# Nanobody design against an ABM domain-containing protein

The target was a bacterial ABM domain-containing protein.

Target sequence: MSKVILKGYIIASDFDLAAVKKELAIHILLTRQEEGCLVFEVSQDKKNMNRFNVYEEFTSQEAFNAHQQRLTNTEWGKISSQLKKYYKISDNN

Starting nanobody, numbered sequentially rather than by an antibody scheme: QVQLQESGGGLVQAGGSLRLSCAASGNIDDFFVMGWYRQAPGKEREFVAAISSEGITAYADSVKGRFTISRDNAKNTVYLQMNSLKPEDTAVYYCASFLGIYWGQGTQVTVSS

A model of the two together, with the target as the first chain:
Amino acid sequence: MSKVILKGYIIASDFDLAAVKKELAIHILLTRQEEGCLVFEVSQDKKNMNRFNVYEEFTSQEAFNAHQQRLTNTEWGKISSQLKKYYKISDNN
Amino acid sequence: QVQLQESGGGLVQAGGSLRLSCAASGNIDDFFVMGWYRQAPGKEREFVAAISSEGITAYADSVKGRFTISRDNAKNTVYLQMNSLKPEDTAVYYCASFLGIYWGQGTQVTVSS
């Protein structure tokens, strides 16, 4: 099974910023406990405080899909559905 | 300005215990999740444990059952109770906030056999 890599960023408005910082931090904590999560890095951009840079690695497409399903019922899933997200997902052949 | 101050490191015999503390000051929005990482000489920094402001915890497999992370929200302080210490736990332990670039200066933990 090929490793799945997600890279990109999220944009939060000034209004959403506090909620995003809280729920994204919790989301990172929970995601790092998931089977098949190899890397889950999110950081607030130094030059644009409304931008959050994301880099994720999962052992397989199955692991990545399970992660996405878990999101649908979380507070992060609810908040992030309304955010602008710019992701590129690839396989490491 | 966010500041993280670790304390509680030291030298201890294998099987012993230490308690690390990390006092945080600054913008509360940067402290929803705090944790501990460690780095042994010549190795990459590795995750040890983390705790959210609501009490959700996570541990690296290598420390589960031996280390306990806790938090006093009123003091903005996070603790790492380290029991049953092993020589392989020897490292510099860093306190960090999630999402930020904020790290403490580190506190040395040395476990002798």

All structures and binding outcomes here are computer predictions, not measurements.

## The target's helical face

With F32Y+F98I, the binder's predicted hold on the target tightened, and this design became the incumbent, the best so far. In CDR3, F98 had rested on target I28 and L29, whereas the smaller, branched I98 met A25 and I28. In CDR1, Y32 kept the phenylalanine's contact with target K22 but not K21. Binder E54 also lost its salt bridge to target K22, so the gain evidently did not need that charge pair. Either swap could have been responsible.

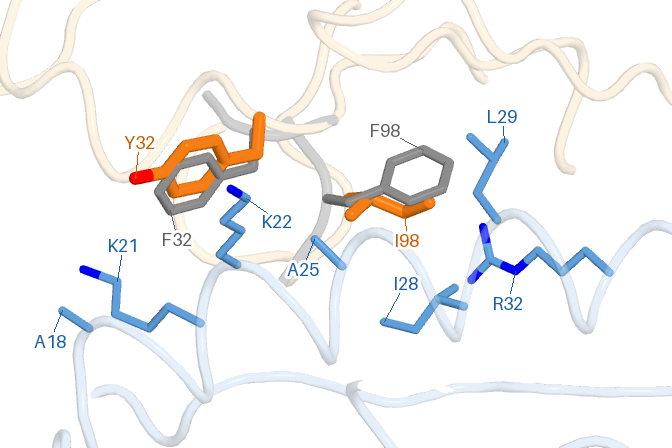
F98I and F32Y near target K21, K22, A25, I28 and L29, with old side chains in gray, new ones in orange and target residues in blue. The close-ups each come from a single predicted structure, whose polar contacts are dashed; a bond that most other predictions lack is treated as absent in the text.

The sequence containing M34I+A58G was predicted to bind more tightly and became the incumbent. Position 34 in CDR1 had no lasting target contact before or after. In CDR2, A58 had pressed against target L29 and Q33, which glycine only grazed. The backbone hydrogen bond to target Q33 moved from binder T57 to Y59. Removing the methyl group may have let this stretch settle differently, though an internal effect of I34 could not be excluded.

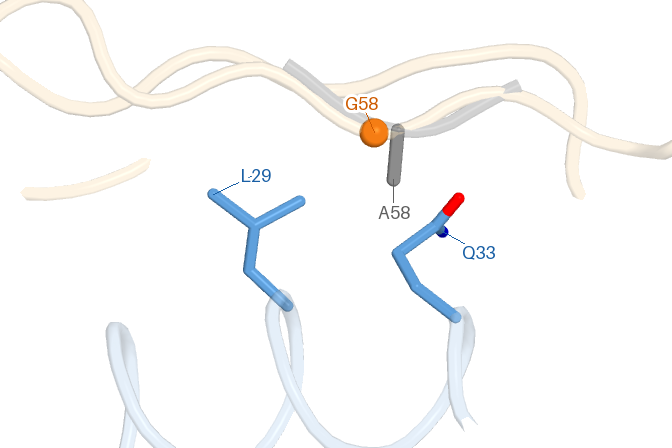
A58G beside target L29 and Q33.

## CDR3 between helix and strand

The predicted effect of I98L+I101V on binding was strongly detrimental, and the incumbent stayed. By now binder I98 lay against target A25, I28 and L29, and leucine kept only the last two. V101 met target Q44 as isoleucine had, while the bond to target Q33 slipped from binder Y59 back to T57. Leucine branches farther from the backbone than isoleucine and may have fitted the helix less well, but these modest changes did not fully explain the drop.

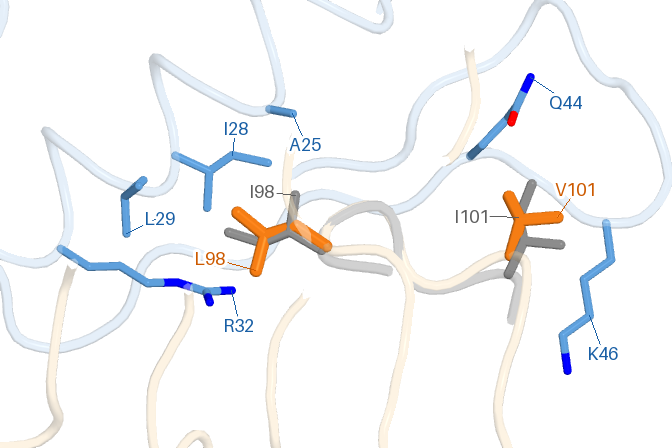
I98L and I101V with target A25, I28, L29 and Q44.

In the model, I98D+I101T made the binder bind far worse. Of the isoleucine's three partners, D98 retained only target A25, and T101 scarcely reached target Q44. Two backbone hydrogen bonds vanished, binder Y59 to target Q33 and binder L99 to target Q44. A carboxylate is costly to bury among hydrocarbon side chains, which plausibly contributed.

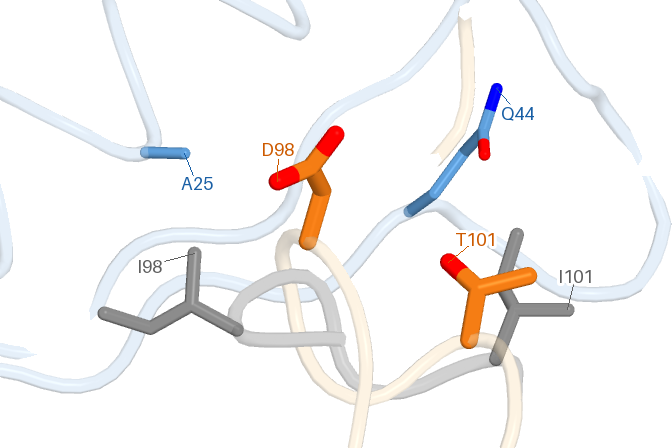
I98D and I101T near target A25 and Q44, with the old binder laid onto the new pose.

With Y32F+L99F in place, predicted binding fell. Restoring binder F32 recovered its contact with target K21. L99 had packed against target K21 and L24 while its backbone bonded to that of Q44. The larger F99 also reached target A25, I28, V42 and F52, but lost that bond. Binder I98 left target L29, and the Y59 bond to target Q33 disappeared too. The ring may have gained its extra contacts by displacing the loop.

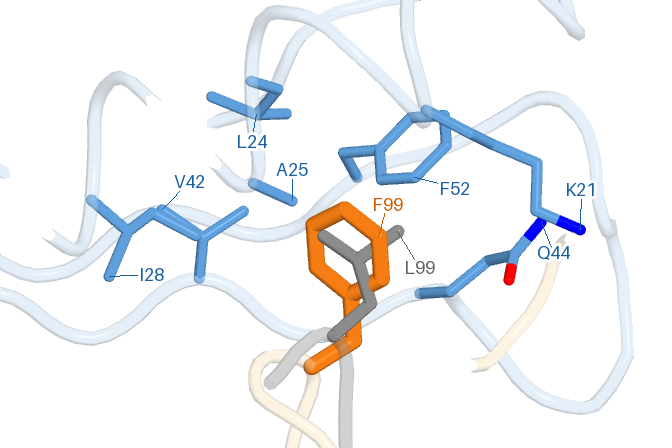
L99F among target K21, L24, A25, I28, V42, Q44 and F52.

## CDR2 around target L29

The S52V+T57V variant was expected to bind far more weakly than the incumbent. Both original hydroxyl-bearing residues had only brushed target L29. V52 packed against target I26, while V57 stayed at the fringe of L29 and Q33. Meanwhile binder I56 came off target L29, and Y59 lost its bond to target Q33. The hydroxyls may have helped shape CDR2, a role valine could not fill.

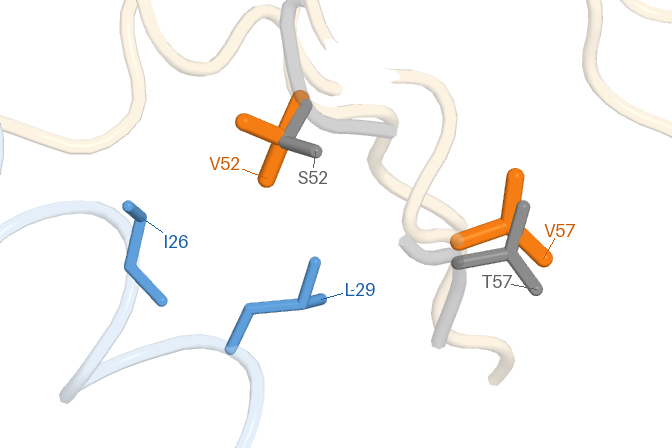
S52V and T57V near target I26 and L29.

With I56T+L99I, the modelled hold on the target loosened. Binder T56 still met target L29, though with less nonpolar surface than isoleucine offers. I99 kept target K21 and traded L24 for A25, S43, Q44 and F52. Like F99, it lacked the backbone bond to target Q44, suggesting that leucine's shape suited that pairing.

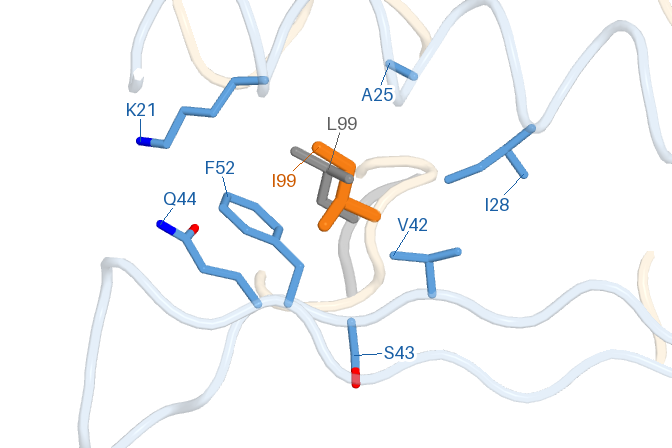
L99I beside target K21, A25, S43, Q44 and F52.

The sequence containing I56L+T57S was predicted to bind about as tightly as the incumbent, which was retained. Binder L56 extended the isoleucine's contact with target L29 to L30. S57, like threonine, kept a hydroxyl and only skimmed target L29. The wider hydrophobic contact brought no clear net benefit in this pairing.

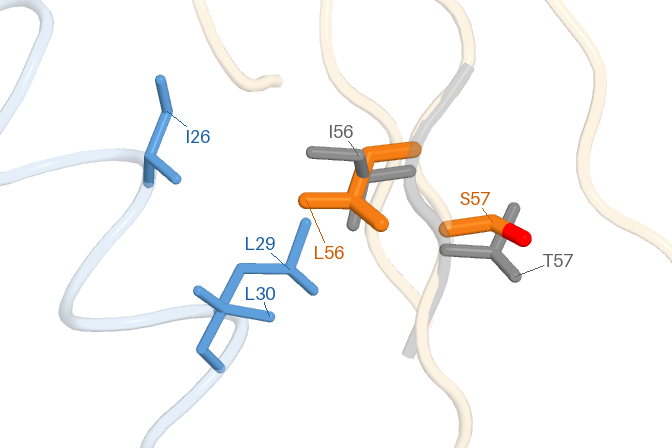
I56L and T57S near target I26, L29 and L30.

## CDR1 and the target lysines

The computed effect of D30A+V33F was severely detrimental, and no reliable binding pose emerged. Binder D30 had formed a salt bridge with target K21, and V33 had sat against target A25. Alanine removed the charge, while phenylalanine put a large ring where a small side chain had met the helix. Either could have been disruptive, but the new contacts could not be judged.

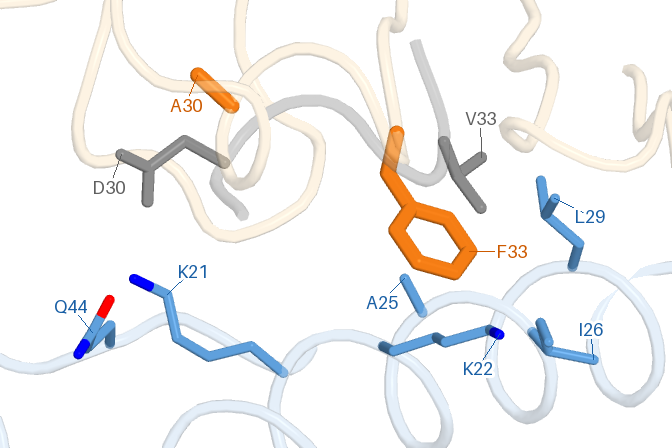
V33F and D30A with target K21, K22, A25 and I26.

By prediction, D29N+Y32A made the binder bind worse. Binder D29 had lightly touched target A18 and K21, and neutral N29 packed on A18. A32 still reached target K22, without tyrosine's broad ring. Farther away, framework Y37 lost its hydrogen bond to target R32, and the bond to target Q33 returned from binder Y59 to T57. Removing charge and bulk near the lysines may have shifted the whole binder.

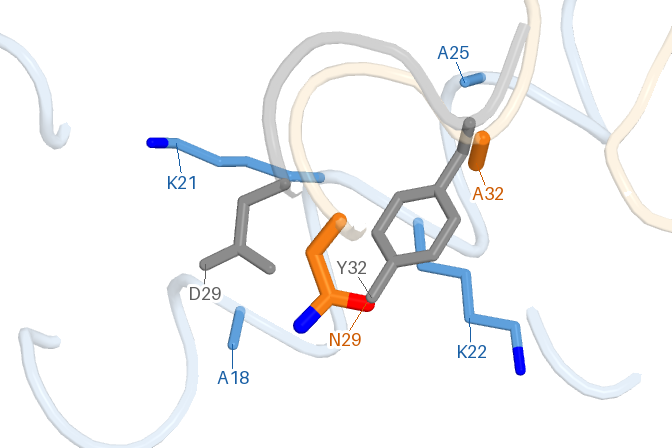
Y32A and D29N near target A18, K21, K22 and A25.

## CDR2 and the flanking loops

With A50K+T57K in place, predicted binding fell sharply, leaving no trustworthy pose. Both CDR2 residues had been small and just within reach of target L29. Two long, charged side chains were probably hard to accommodate beside that hydrophobic stretch.

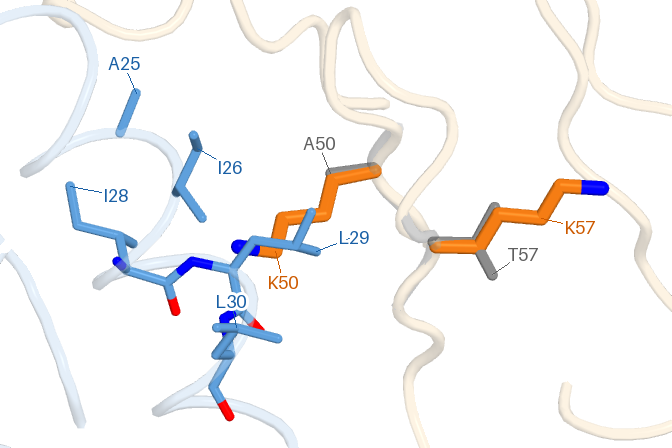
A50K and T57K near target I26, I28, L29 and L30, with the variant laid onto the incumbent's pose.

The F31I+I56L variant was expected to bind more strongly than the incumbent, and replaced it. Binder L56 again added target L30 to the L29 contact. Position 31 in CDR1 made no persistent target contact as either residue, but neighboring Y32 gained target K21. Since I56L had been neutral alongside T57S, either F31I helped indirectly or T57S had masked a benefit of leucine.

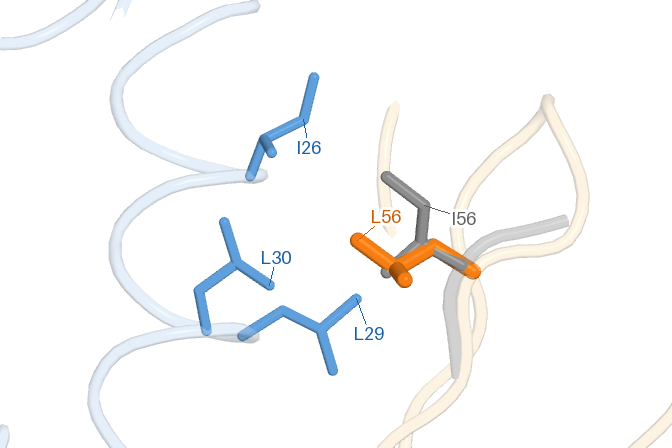
I56L against target L29 and L30, with I26 nearby.

With L56F+L99N, the predicted hold loosened drastically, and the model could not place the binder with confidence. Binder L56 had covered target L29 and L30, while L99 had joined packing on target K21 and L24 to the backbone bond with Q44. A rigid ring at one site and a short polar amide at the other may each have spoiled a hydrophobic fit.

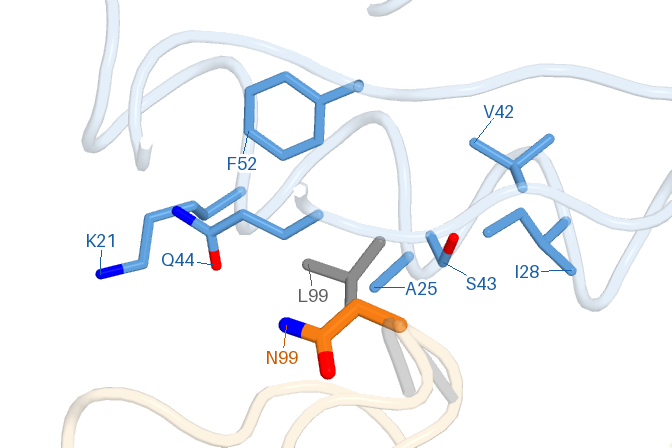
L99N near target K21, V42, Q44 and F52, with the variant laid onto the incumbent's pose.

The sequence containing E54I+G58K was predicted to bind much more loosely. Binder E54 had been marginally in touch with target K22, and I54 had no stable partner. K58 packed on target L29 and Q33, which glycine had only grazed. However, framework F47 lost target R32, and binder Y59 lost its bond to target Q33. The lysine may have wedged this end of the interface apart.

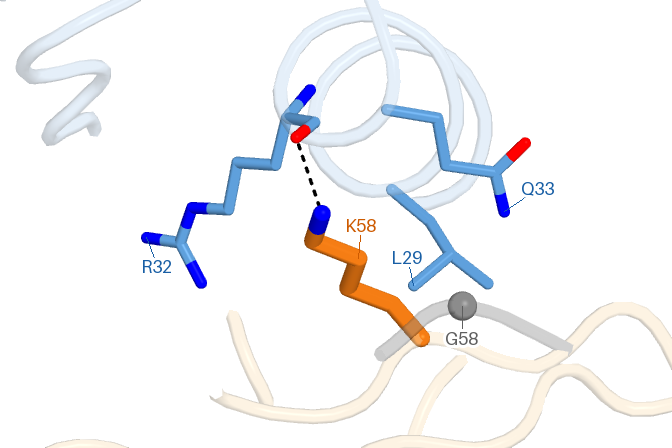
G58K beside target L29, R32 and Q33.

The predicted effect of G58L+L99R was heavily detrimental, with no dependable pose. Leucine added bulk where binder G58 had left room for target L29 and Q33. Arginine put a positive charge where binder L99 had nestled against target K21 and L24 and bonded to Q44. Crowding and charge repulsion were both plausible causes.

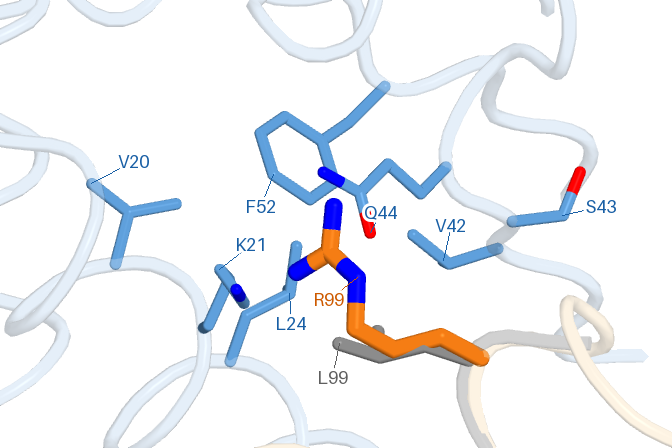
L99R near target K21, L24, V42, Q44 and F52, with the variant laid onto the incumbent's pose.

In the model, Y32H+Y59W left the binder binding much as before, and the incumbent stayed. Binder H32 kept target K22 but gave up tyrosine's contact with K21. W59 preserved the hydrogen bond to target Q33, consistent with a bond made through the backbone rather than the ring.

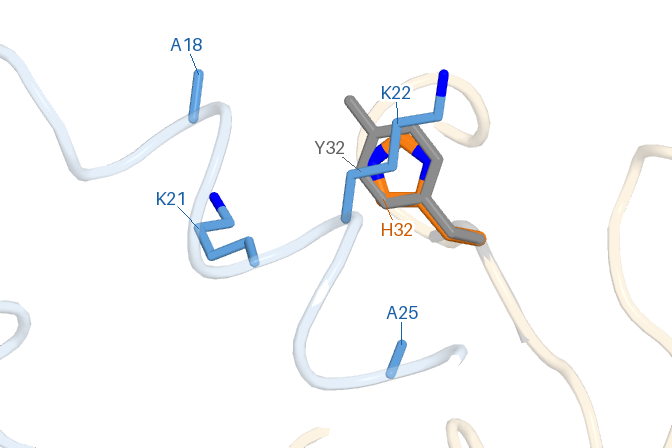
Y32H near target A18, K21, K22 and A25.

## The whole interface

The best design carried F31I+F32Y+M34I+I56L+A58G+F98I. It was predicted to bind far better than the starting nanobody, with a confidently modelled interface.

Final sequence: QVQLQESGGGLVQAGGSLRLSCAASGNIDDIYVIGWYRQAPGKEREFVAAISSEGLTGYADSVKGRFTISRDNAKNTVYLQMNSLKPEDTAVYYCASILGIYWGQGTQVTVSS

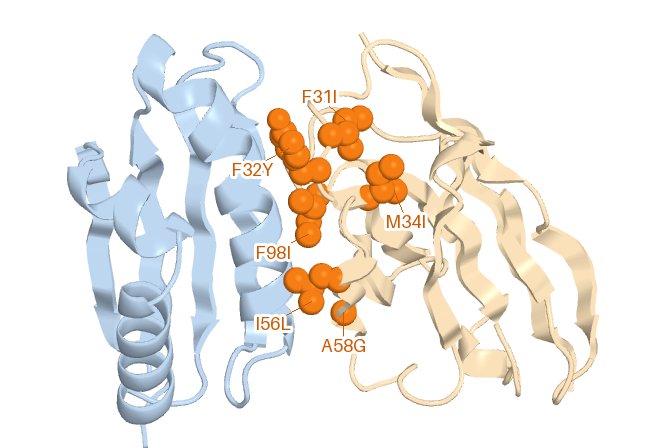
The final complex, with the target in pale blue, the binder in pale orange and side chains that differ from the start as orange spheres.

Because the swaps came in pairs, preferences at single positions remained inferences. The predictions favored aliphatic side chains along the target helix: binder V33 on target A25 and I26, I98 on A25, I28 and L29, L56 on L29 and L30, and L99 on K21 and L24. Binder L99 also bonded to the backbone of target Q44, with I101 packed against that residue. Every design that replaced I98 or L99 fared worse.

Around this core, the favored arrangement had acidic binder D30 paired with target K21 and a ring at binder position 32 against K22. At the other end, framework Y37 hydrogen-bonded to target R32 and F47 packed against it, while glycine at binder position 58 accompanied the Y59 backbone bond to target Q33.

The predictions argued against long or bulky side chains at binder positions 33, 50, 57 and 58, polar or charged ones at 98 and 99, and valines replacing the hydroxyls at 52 and 57. Above all, they disfavored extra side-chain contacts gained at the expense of the backbone bonds to target Q33 and Q44.